Fitting a nanobody to a HicA family toxin

A proline, unusual within a strand, sits in the chosen site on this target, a type II toxin-antitoxin HicA family toxin from unclassified Candidatus Micrarchaeota. None of the nanobodies described here has been made or assayed, so all structures and binding effects are predictions.

Target sequence: MGDKLPQISGRELIRVLGKIGIVPVAQRGSHVKLRGYYKEQLRYTTIPVHSNEDLPCGVIKAVLGDLGISRDEFFKLLE

Starting nanobody: QVQLQESGGGLVQPGGSLRLSCAASGTTVSDNFMGWYRQAPGKERELVASIMGSDFTIYAESVEGRFTISRDNVKNTLYLQMNSLKPEDTAMYYCRDQTRDSWGQGTQVTVSS

Predicted structure:
């Protein structure tokens, strides 16, 4: 439970982050750069988008780390 | 000098439809990531819909299936087709160039019987 992240695609992760104002701002190839404020700090991250393929767990962890989003906070965004 | 001008708002009955337009200058709608946002009285501004590329759109859950974002690259204009409108959709609607972080002035949508 505590160590597992859900199986989601890049498109799904982008949609979830849009709920808190972290939105797409640029793209290079399959990689989409996102930007927004979280906890009063300007944050950036990059998400690969390959149709509906699920993201590797390591990519999800890196995205959350870039944004300063904890695992608990992330599960709340998914609800 | 990005300039975004929204239009198409108004008063409509529940169940009705409106199409919002956002005429852009100083930026190219097809090259940038564009979105529609709304702010109801006493609430924070929220993303309604965003478009990137020809086939990737993002919608808030509250509007999915009812609203459609689109663009006309020749006219350099972003659109929001709003169907099956509900009183909860009442808000000031804003066009945003997300790439350049530029906002329009907004157009009011009021859904009331």
């Amino acid at each position: 439970m505590g160590d597992k992240l859900p199986q989601i695609s890049g498109r799904e992760l982008i949609r979830v982050l849009g709920k808190i104002g972290i939105v797409p701002v640029a793209q290079r190839g399959s990689h989409v750069k996102l930007r927004g404020y979280y906890k009063e700090q300007l944050r950036y991250t990059t998400i690969p988008v390959h149709s509906n393929e699920d993201l590797p767990c390591g990519v999800i962890k890196a995205v959350l780390g870039d944004l300063g989003i904890s695992r608990d906070e992330f599960f709340k965004l998914l609800e | 000098q990005v300039q975004l001008q929204e239009s198409g708002g108004g008063l409509v009955q529940p169940g009705g439809s409106l199409r919002l337009s956002c005429a852009a200058s100083g930026t190219t709608v097809s090259d940038n990531f564009m979105g529609w946002y709304r702010q109801a009285p006493g609430k924070e501004r929220e993303l309604v819909a965003s478009i990137m590329g020809s086939d990737f759109t993002i919608y808030a859950e509250s509007v999915e299936g009812r609203f459609t974002i689109s663009r006309d690259n020749v006219k350099n204009t972003l659109y929001l087709q709003m169907n099956s409108l509900k009183p909860e959709d009442t808000a000031m609607y804003y066009c945003r160039d997300q790439t350049r972080d530029s906002w329009g002035q907004g157009t009011q949508v009021t859904v009331s019987s």

Numbering runs sequentially along each chain and follows no antibody scheme. The target's proline, Pro24, belongs to a strand stretch from Val23 to Gln27. Its Val32 and Arg35 also lie in strands, while Arg11, Ile14, Arg15 and Gly18 form a helical face. Every swap is made in the binder, and each variant is compared with the reference, the best design so far.

What does Asp101→Arg do in CDR3?

Result: It is predicted to diminish binding. Asp101 only brushes target Arg35, whereas the new arginine rests against it. Two positive charges now lie close together, and their repulsion probably outweighs the added contact.

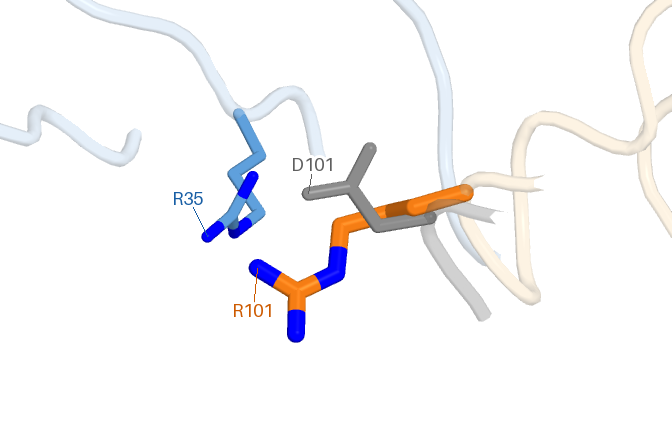
Asp101→Arg is shown beside target Arg35, with the old side chain gray, the new one orange and the target blue. These views use one predicted model apiece and draw its polar contacts as dashes; the description keeps to bonds found in a majority of the models.

How does Tyr59→Trp fare in CDR2?

Result: The swap is predicted to be neutral, and the reference stays. Either ring merely grazes target Arg15, so the larger one finds little extra to hold. The salt bridge from binder Glu64 to that arginine disappears without an evident net cost.

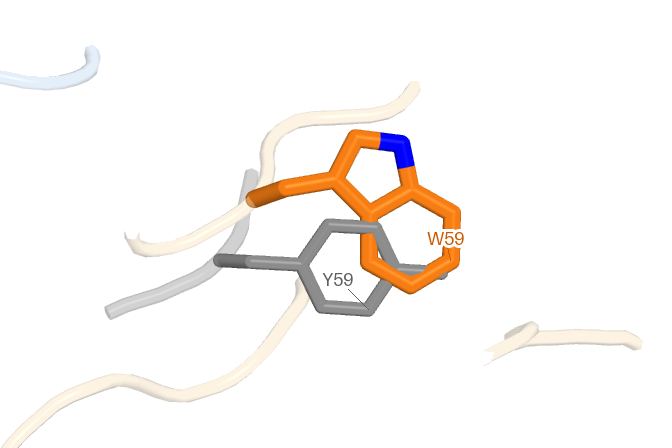
Tyr59→Trp is shown with no target residue near enough to draw.

What follows from Phe33→Leu in CDR1?

Result: The variant scores far below the reference. Phe33 lies across target Pro24, Val25, Ala26 and Gln27, and with leucine the binder cannot be placed reliably. Leucine is also hydrophobic, which suggests that the broad, flat shape of the ring matters on this strand.

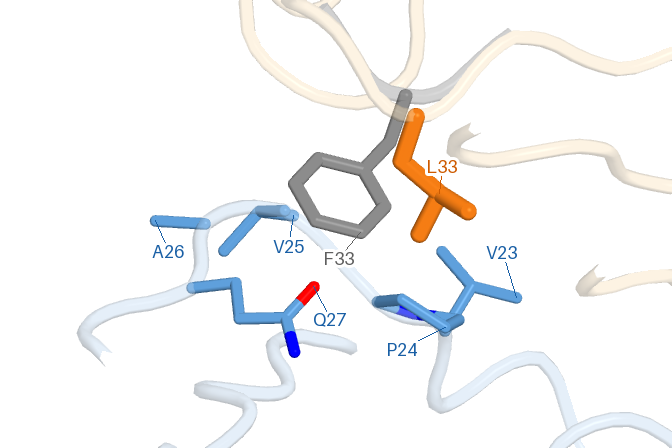
Phe33→Leu is overlaid on the reference pose, beside target Val23 through Gln27.

What happens when Phe56→Tyr in CDR2 accompanies Arg96→Pro in CDR3?

Result: The pair is predicted to be strongly deleterious. In the reference, Phe56 leans on target Arg11 and Ile14, and binder Arg96 sits near the like charge of target Arg35. The variant yields no dependable complex. Proline removes a charge but may distort the loop, and tyrosine adds a hydroxyl that may lack a partner; either could be responsible.

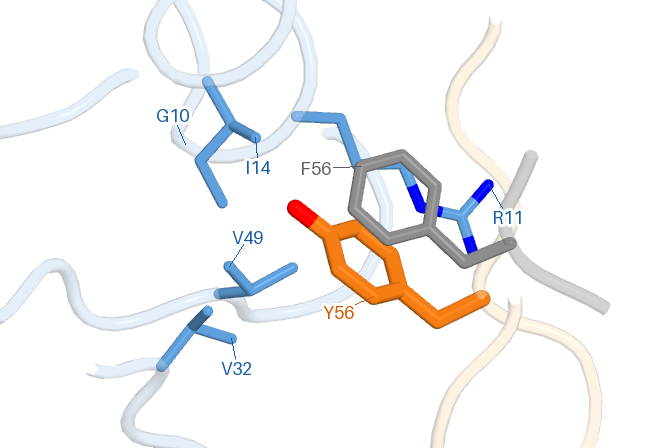
Phe56→Tyr is shown among target Gly10, Arg11, Ile14, Val32 and Val49.

What is the effect of Met52→Trp in CDR2?

Result: The modelled interaction gets stronger, and this variant becomes the reference. Methionine touches target Pro24 and Val32, while tryptophan covers target Pro24 and Ile14 and hydrogen bonds to Gln27. An indole offers both a wide nonpolar face and a hydrogen bond donor, which plausibly suits this spot between helix and strand. The gain comes despite losing the salt bridge from binder Glu64 to target Arg15.

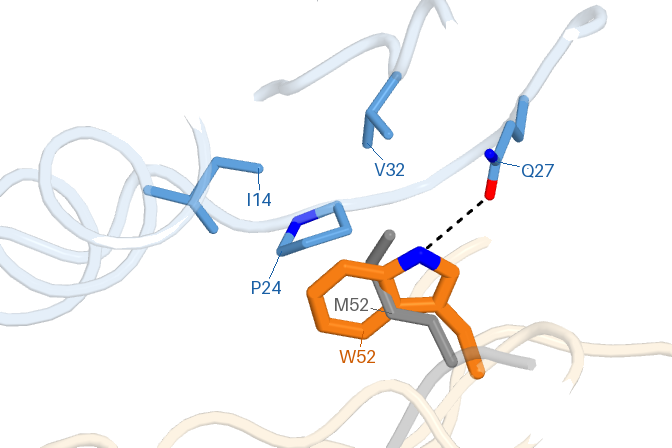
Met52→Trp is shown with target Ile14, Pro24, Gln27 and Val32.

With Trp52 in place, what does Ile58→Met do in CDR2?

Result: The predicted effect is negative. Ile58 now rests on target Ile14 alone, and methionine reaches both Ile14 and Arg15. The wider reach does not pay, perhaps because a flexible chain costs more to hold still than a compact, branched one.

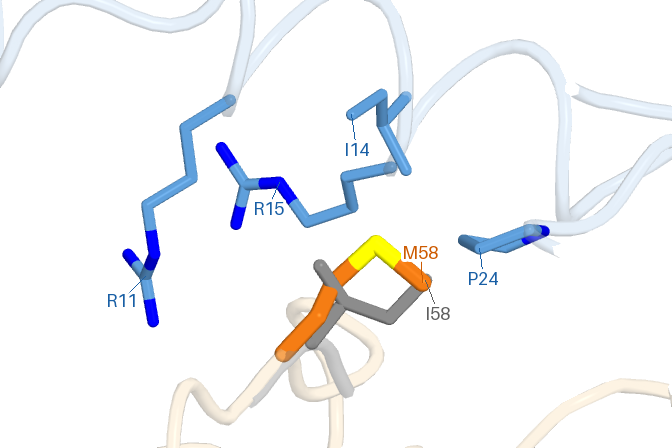
Ile58→Met is shown with target Arg11, Ile14, Arg15 and Pro24.

How do Ser30→Glu in CDR1 and Thr99→Asn in CDR3 fare together?

Result: They score below the reference. Binder position 30 has no lasting target contact with either residue. Asn99 keeps both of threonine's hydrogen bonds, one to the backbone of target Val25 and one from its own backbone to target Arg35. Binder Trp52 even gains contact with target Val32. These contacts do not explain the loss, and neither swap can be singled out.

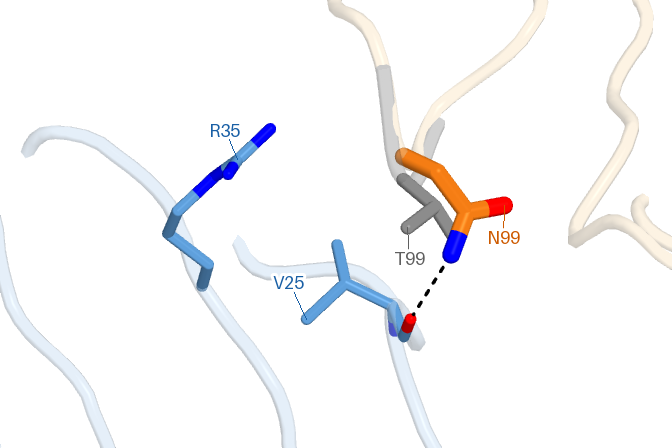
Thr99→Asn is shown beside target Val25 and Arg35.

What comes of combining Phe33→Leu with Phe56→Tyr?

Result: The modelled interaction gets much weaker. In this reference, binder Phe33 still spans target Pro24 through Gln27, while binder Phe56 now meets target Val49. The variant has no trustworthy placement. Leucine alone has a similar effect in the starting design, so the tyrosine need not be at fault.

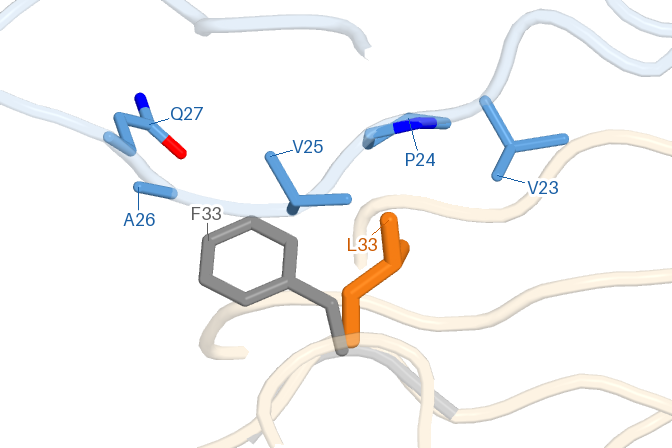
Phe33→Leu is shown with target Val23 through Gln27, the variant superimposed on the reference pose.

What does Gln98→Val do in CDR3?

Result: It is predicted to diminish binding sharply. Gln98 lies against target Val23, hydrogen bonds to the backbone of target Pro24, and uses its own backbone to bond with target Arg35. With valine, no convincing arrangement emerges. Its short, nonpolar side chain cannot supply the bond to Pro24, which may help anchor the loop.

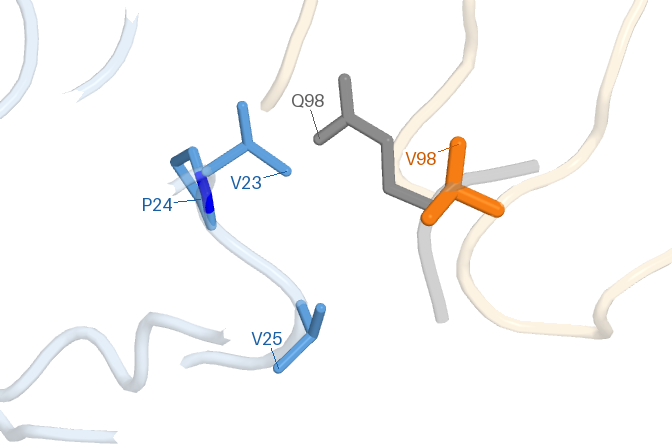
Gln98→Val is shown with target Val23, Pro24 and Val25.

How does Ile58→Leu compare with the reference?

Result: It scores below it. Leucine touches target Arg11 and Arg15 as well as Ile14, isoleucine's partner. As with methionine, broader contact brings no benefit. Since leucine and isoleucine are isomers, the fit against the helix may depend on where the side chain branches.

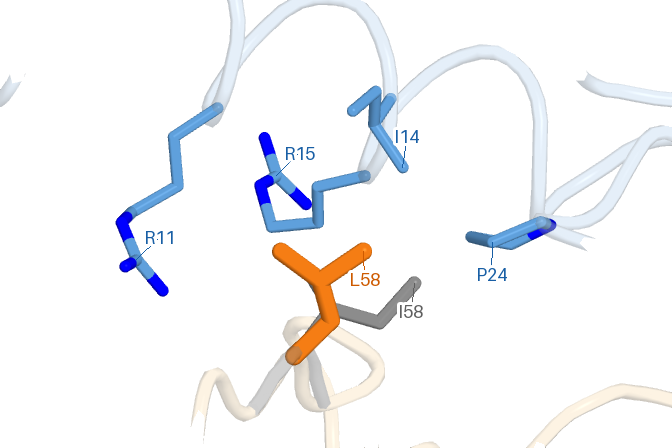
Ile58→Leu is shown among target Arg11, Ile14, Arg15 and Pro24.

What happens with Phe33→Val and Trp52→Arg together?

Result: The predicted effect is strongly negative, and the binder sits differently on the target. The two rings' contacts with target Ile14 and Pro24 through Gln27 are gone. Both new residues instead meet target Tyr37, and the arginine hydrogen bonds to the backbone of target Glu40. The rings probably help set the binder's orientation, though their shares cannot be separated here.

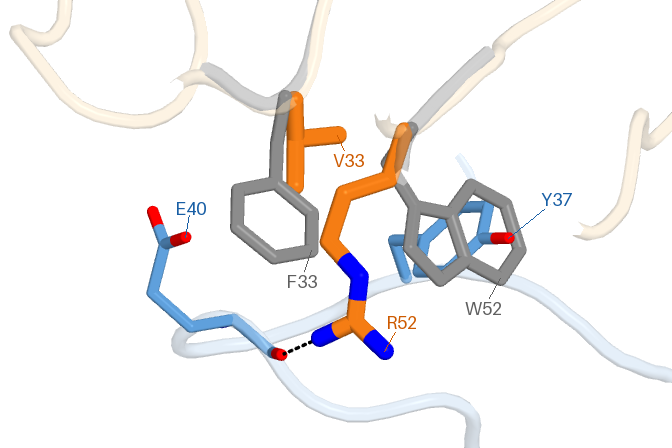
Phe33→Val and Trp52→Arg are shown near target Tyr37 and Glu40, with the reference binder overlaid on the variant's pose.

What does Phe33→Leu do alone, now that the binder carries Trp52?

Result: It is again predicted to be highly deleterious. Without the ring over target Pro24 through Gln27, the binder's position becomes uncertain. Trp52 also touches this strand, but apparently cannot make up for the missing phenylalanine.

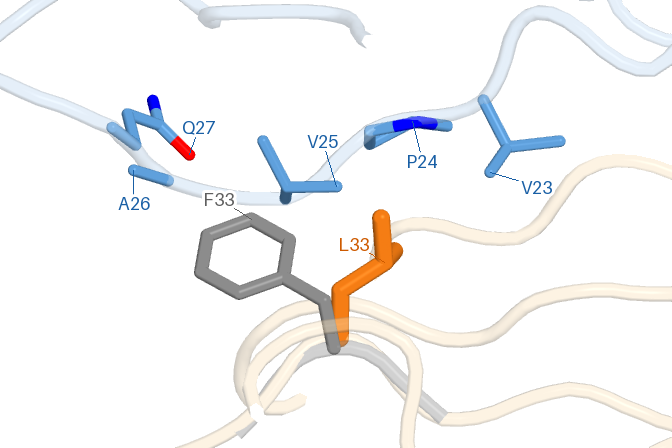
Phe33→Leu is laid onto the reference pose, alongside target Val23 through Gln27.

What is the effect of Thr99→Ile in CDR3?

Result: The modelled interaction gets weaker. Isoleucine trades threonine's hydrogen bond to the backbone of target Val25 for nonpolar contact with that residue, while the backbone bond to target Arg35 survives. Either the lost hydroxyl or the added bulk could account for the decline.

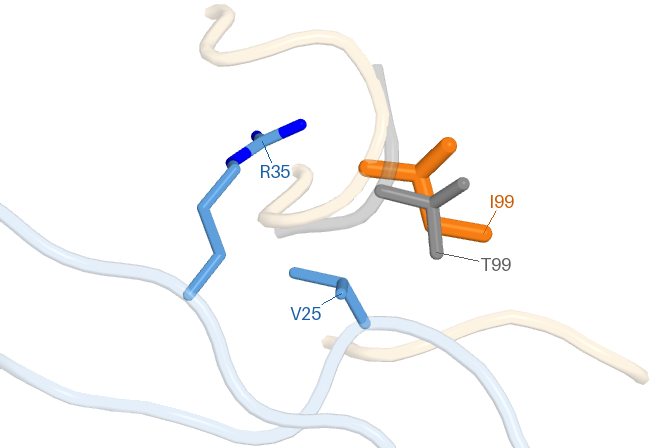
Thr99→Ile is shown with target Val25 and Arg35.

And what of Thr99→Val?

Result: This swap is predicted to boost binding and is carried into the reference. Valine makes the same contacts as isoleucine, resting on target Val25 and keeping the backbone bond to target Arg35. The hydroxyl therefore seems dispensable. Valine is nearly threonine's shape, so the likely lesson is that nonpolar contact helps here provided the side chain stays small.

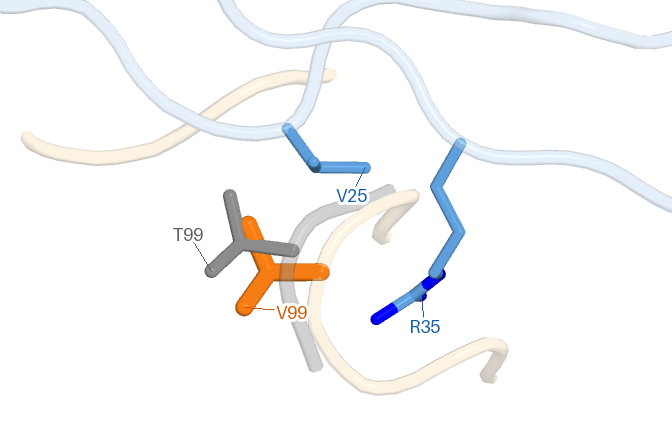
Thr99→Val is shown next to target Val25 and Arg35.

How do the neighbouring CDR2 swaps Phe56→Val and Thr57→Ser fare?

Result: The pair is predicted to be beneficial, and both join the reference. By this stage Phe56 only skims target Gln27, and valine makes no persistent contact. Thr57 has a backbone hydrogen bond to target Arg11, which serine merely grazes. The contacts thus do not explain the gain. Smaller residues might let the loop settle more easily, but neither swap can take the credit alone.

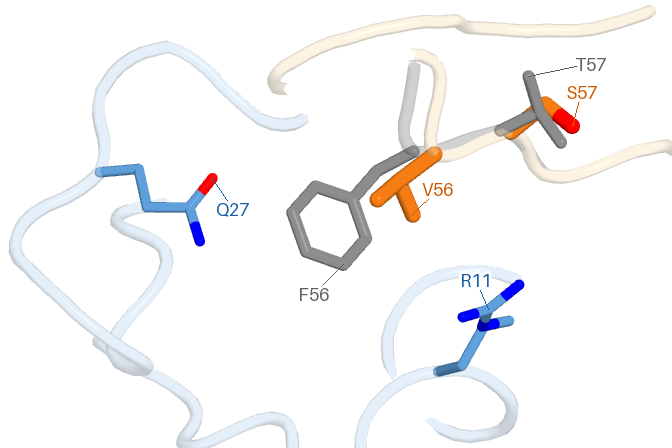
Phe56→Val and Thr57→Ser are shown with target Arg11 and Gln27.

What follows from Ser50→Gly in CDR2 with Val99→Phe in CDR3?

Result: The variant scores far below the reference. Glycine gives up serine's faint touch on target Pro24. Phenylalanine still meets target Val25 but loses the backbone bond to target Arg35. A bulky ring displacing the loop would fit the apparent size limit at position 99, although glycine may also loosen CDR2.

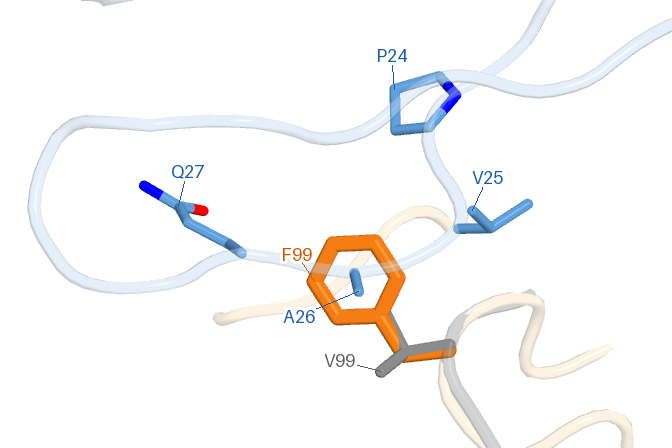
Val99→Phe is shown with target Pro24 through Gln27, the reference binder overlaid on the variant's pose.

What does Ile58→Lys do in CDR2?

Result: It is predicted to diminish binding greatly. Isoleucine sits against target Ile14, while the lysine variant has no reliable placement. Lysine would bring a positive charge to a nonpolar spot flanked by target Arg11 and Arg15, which may be why it costs more than methionine or leucine.

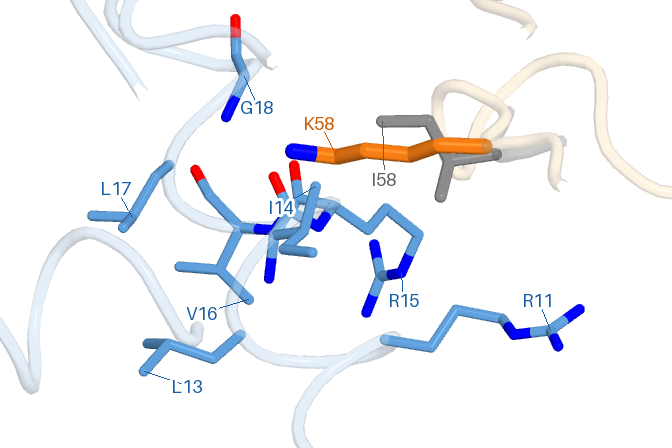
Ile58→Lys is laid onto the reference pose, near target residues including Arg11, Ile14, Arg15 and Gly18.

The best design overall carries Met52→Trp, Phe56→Val, Thr57→Ser and Thr99→Val. It scores far above the starting nanobody, and its interface is predicted with confidence.

Final sequence: QVQLQESGGGLVQPGGSLRLSCAASGTTVSDNFMGWYRQAPGKERELVASIWGSDVSIYAESVEGRFTISRDNVKNTLYLQMNSLKPEDTAMYYCRDQVRDSWGQGTQVTVSS

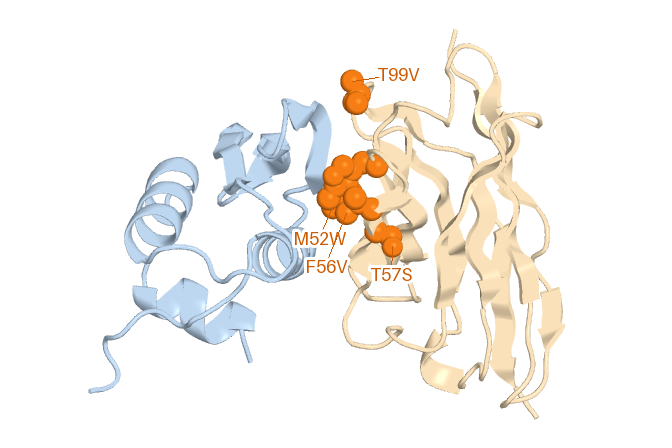
The whole final complex is shown with the target pale blue, the binder pale orange and the side chains that differ from the start as orange spheres.

The predictions favor a binder that covers the strand around target Pro24 with two aromatic rings: Phe33 lying along it, and Trp52 reaching across to target Ile14 while hydrogen bonding to target Gln27. In CDR3 they favor Gln98, which bonds to the target backbone, and a small, nonpolar Val99 against target Val25, with both binder backbones bonding to target Arg35. On the helix, binder Ile58 is the preferred partner for target Ile14, and framework Leu47, never varied, rests on target Gly18. Valine and serine are favored as a pair at binder positions 56 and 57, and the Glu64 salt bridge appears expendable.

In the binder, the predictions argue against losing the ring at 33, shortening Gln98 to valine, exceeding valine's size at 99, or adding positive charge near the target's arginines at 58 or 101. Shape appears to matter more on this surface than touching additional residues.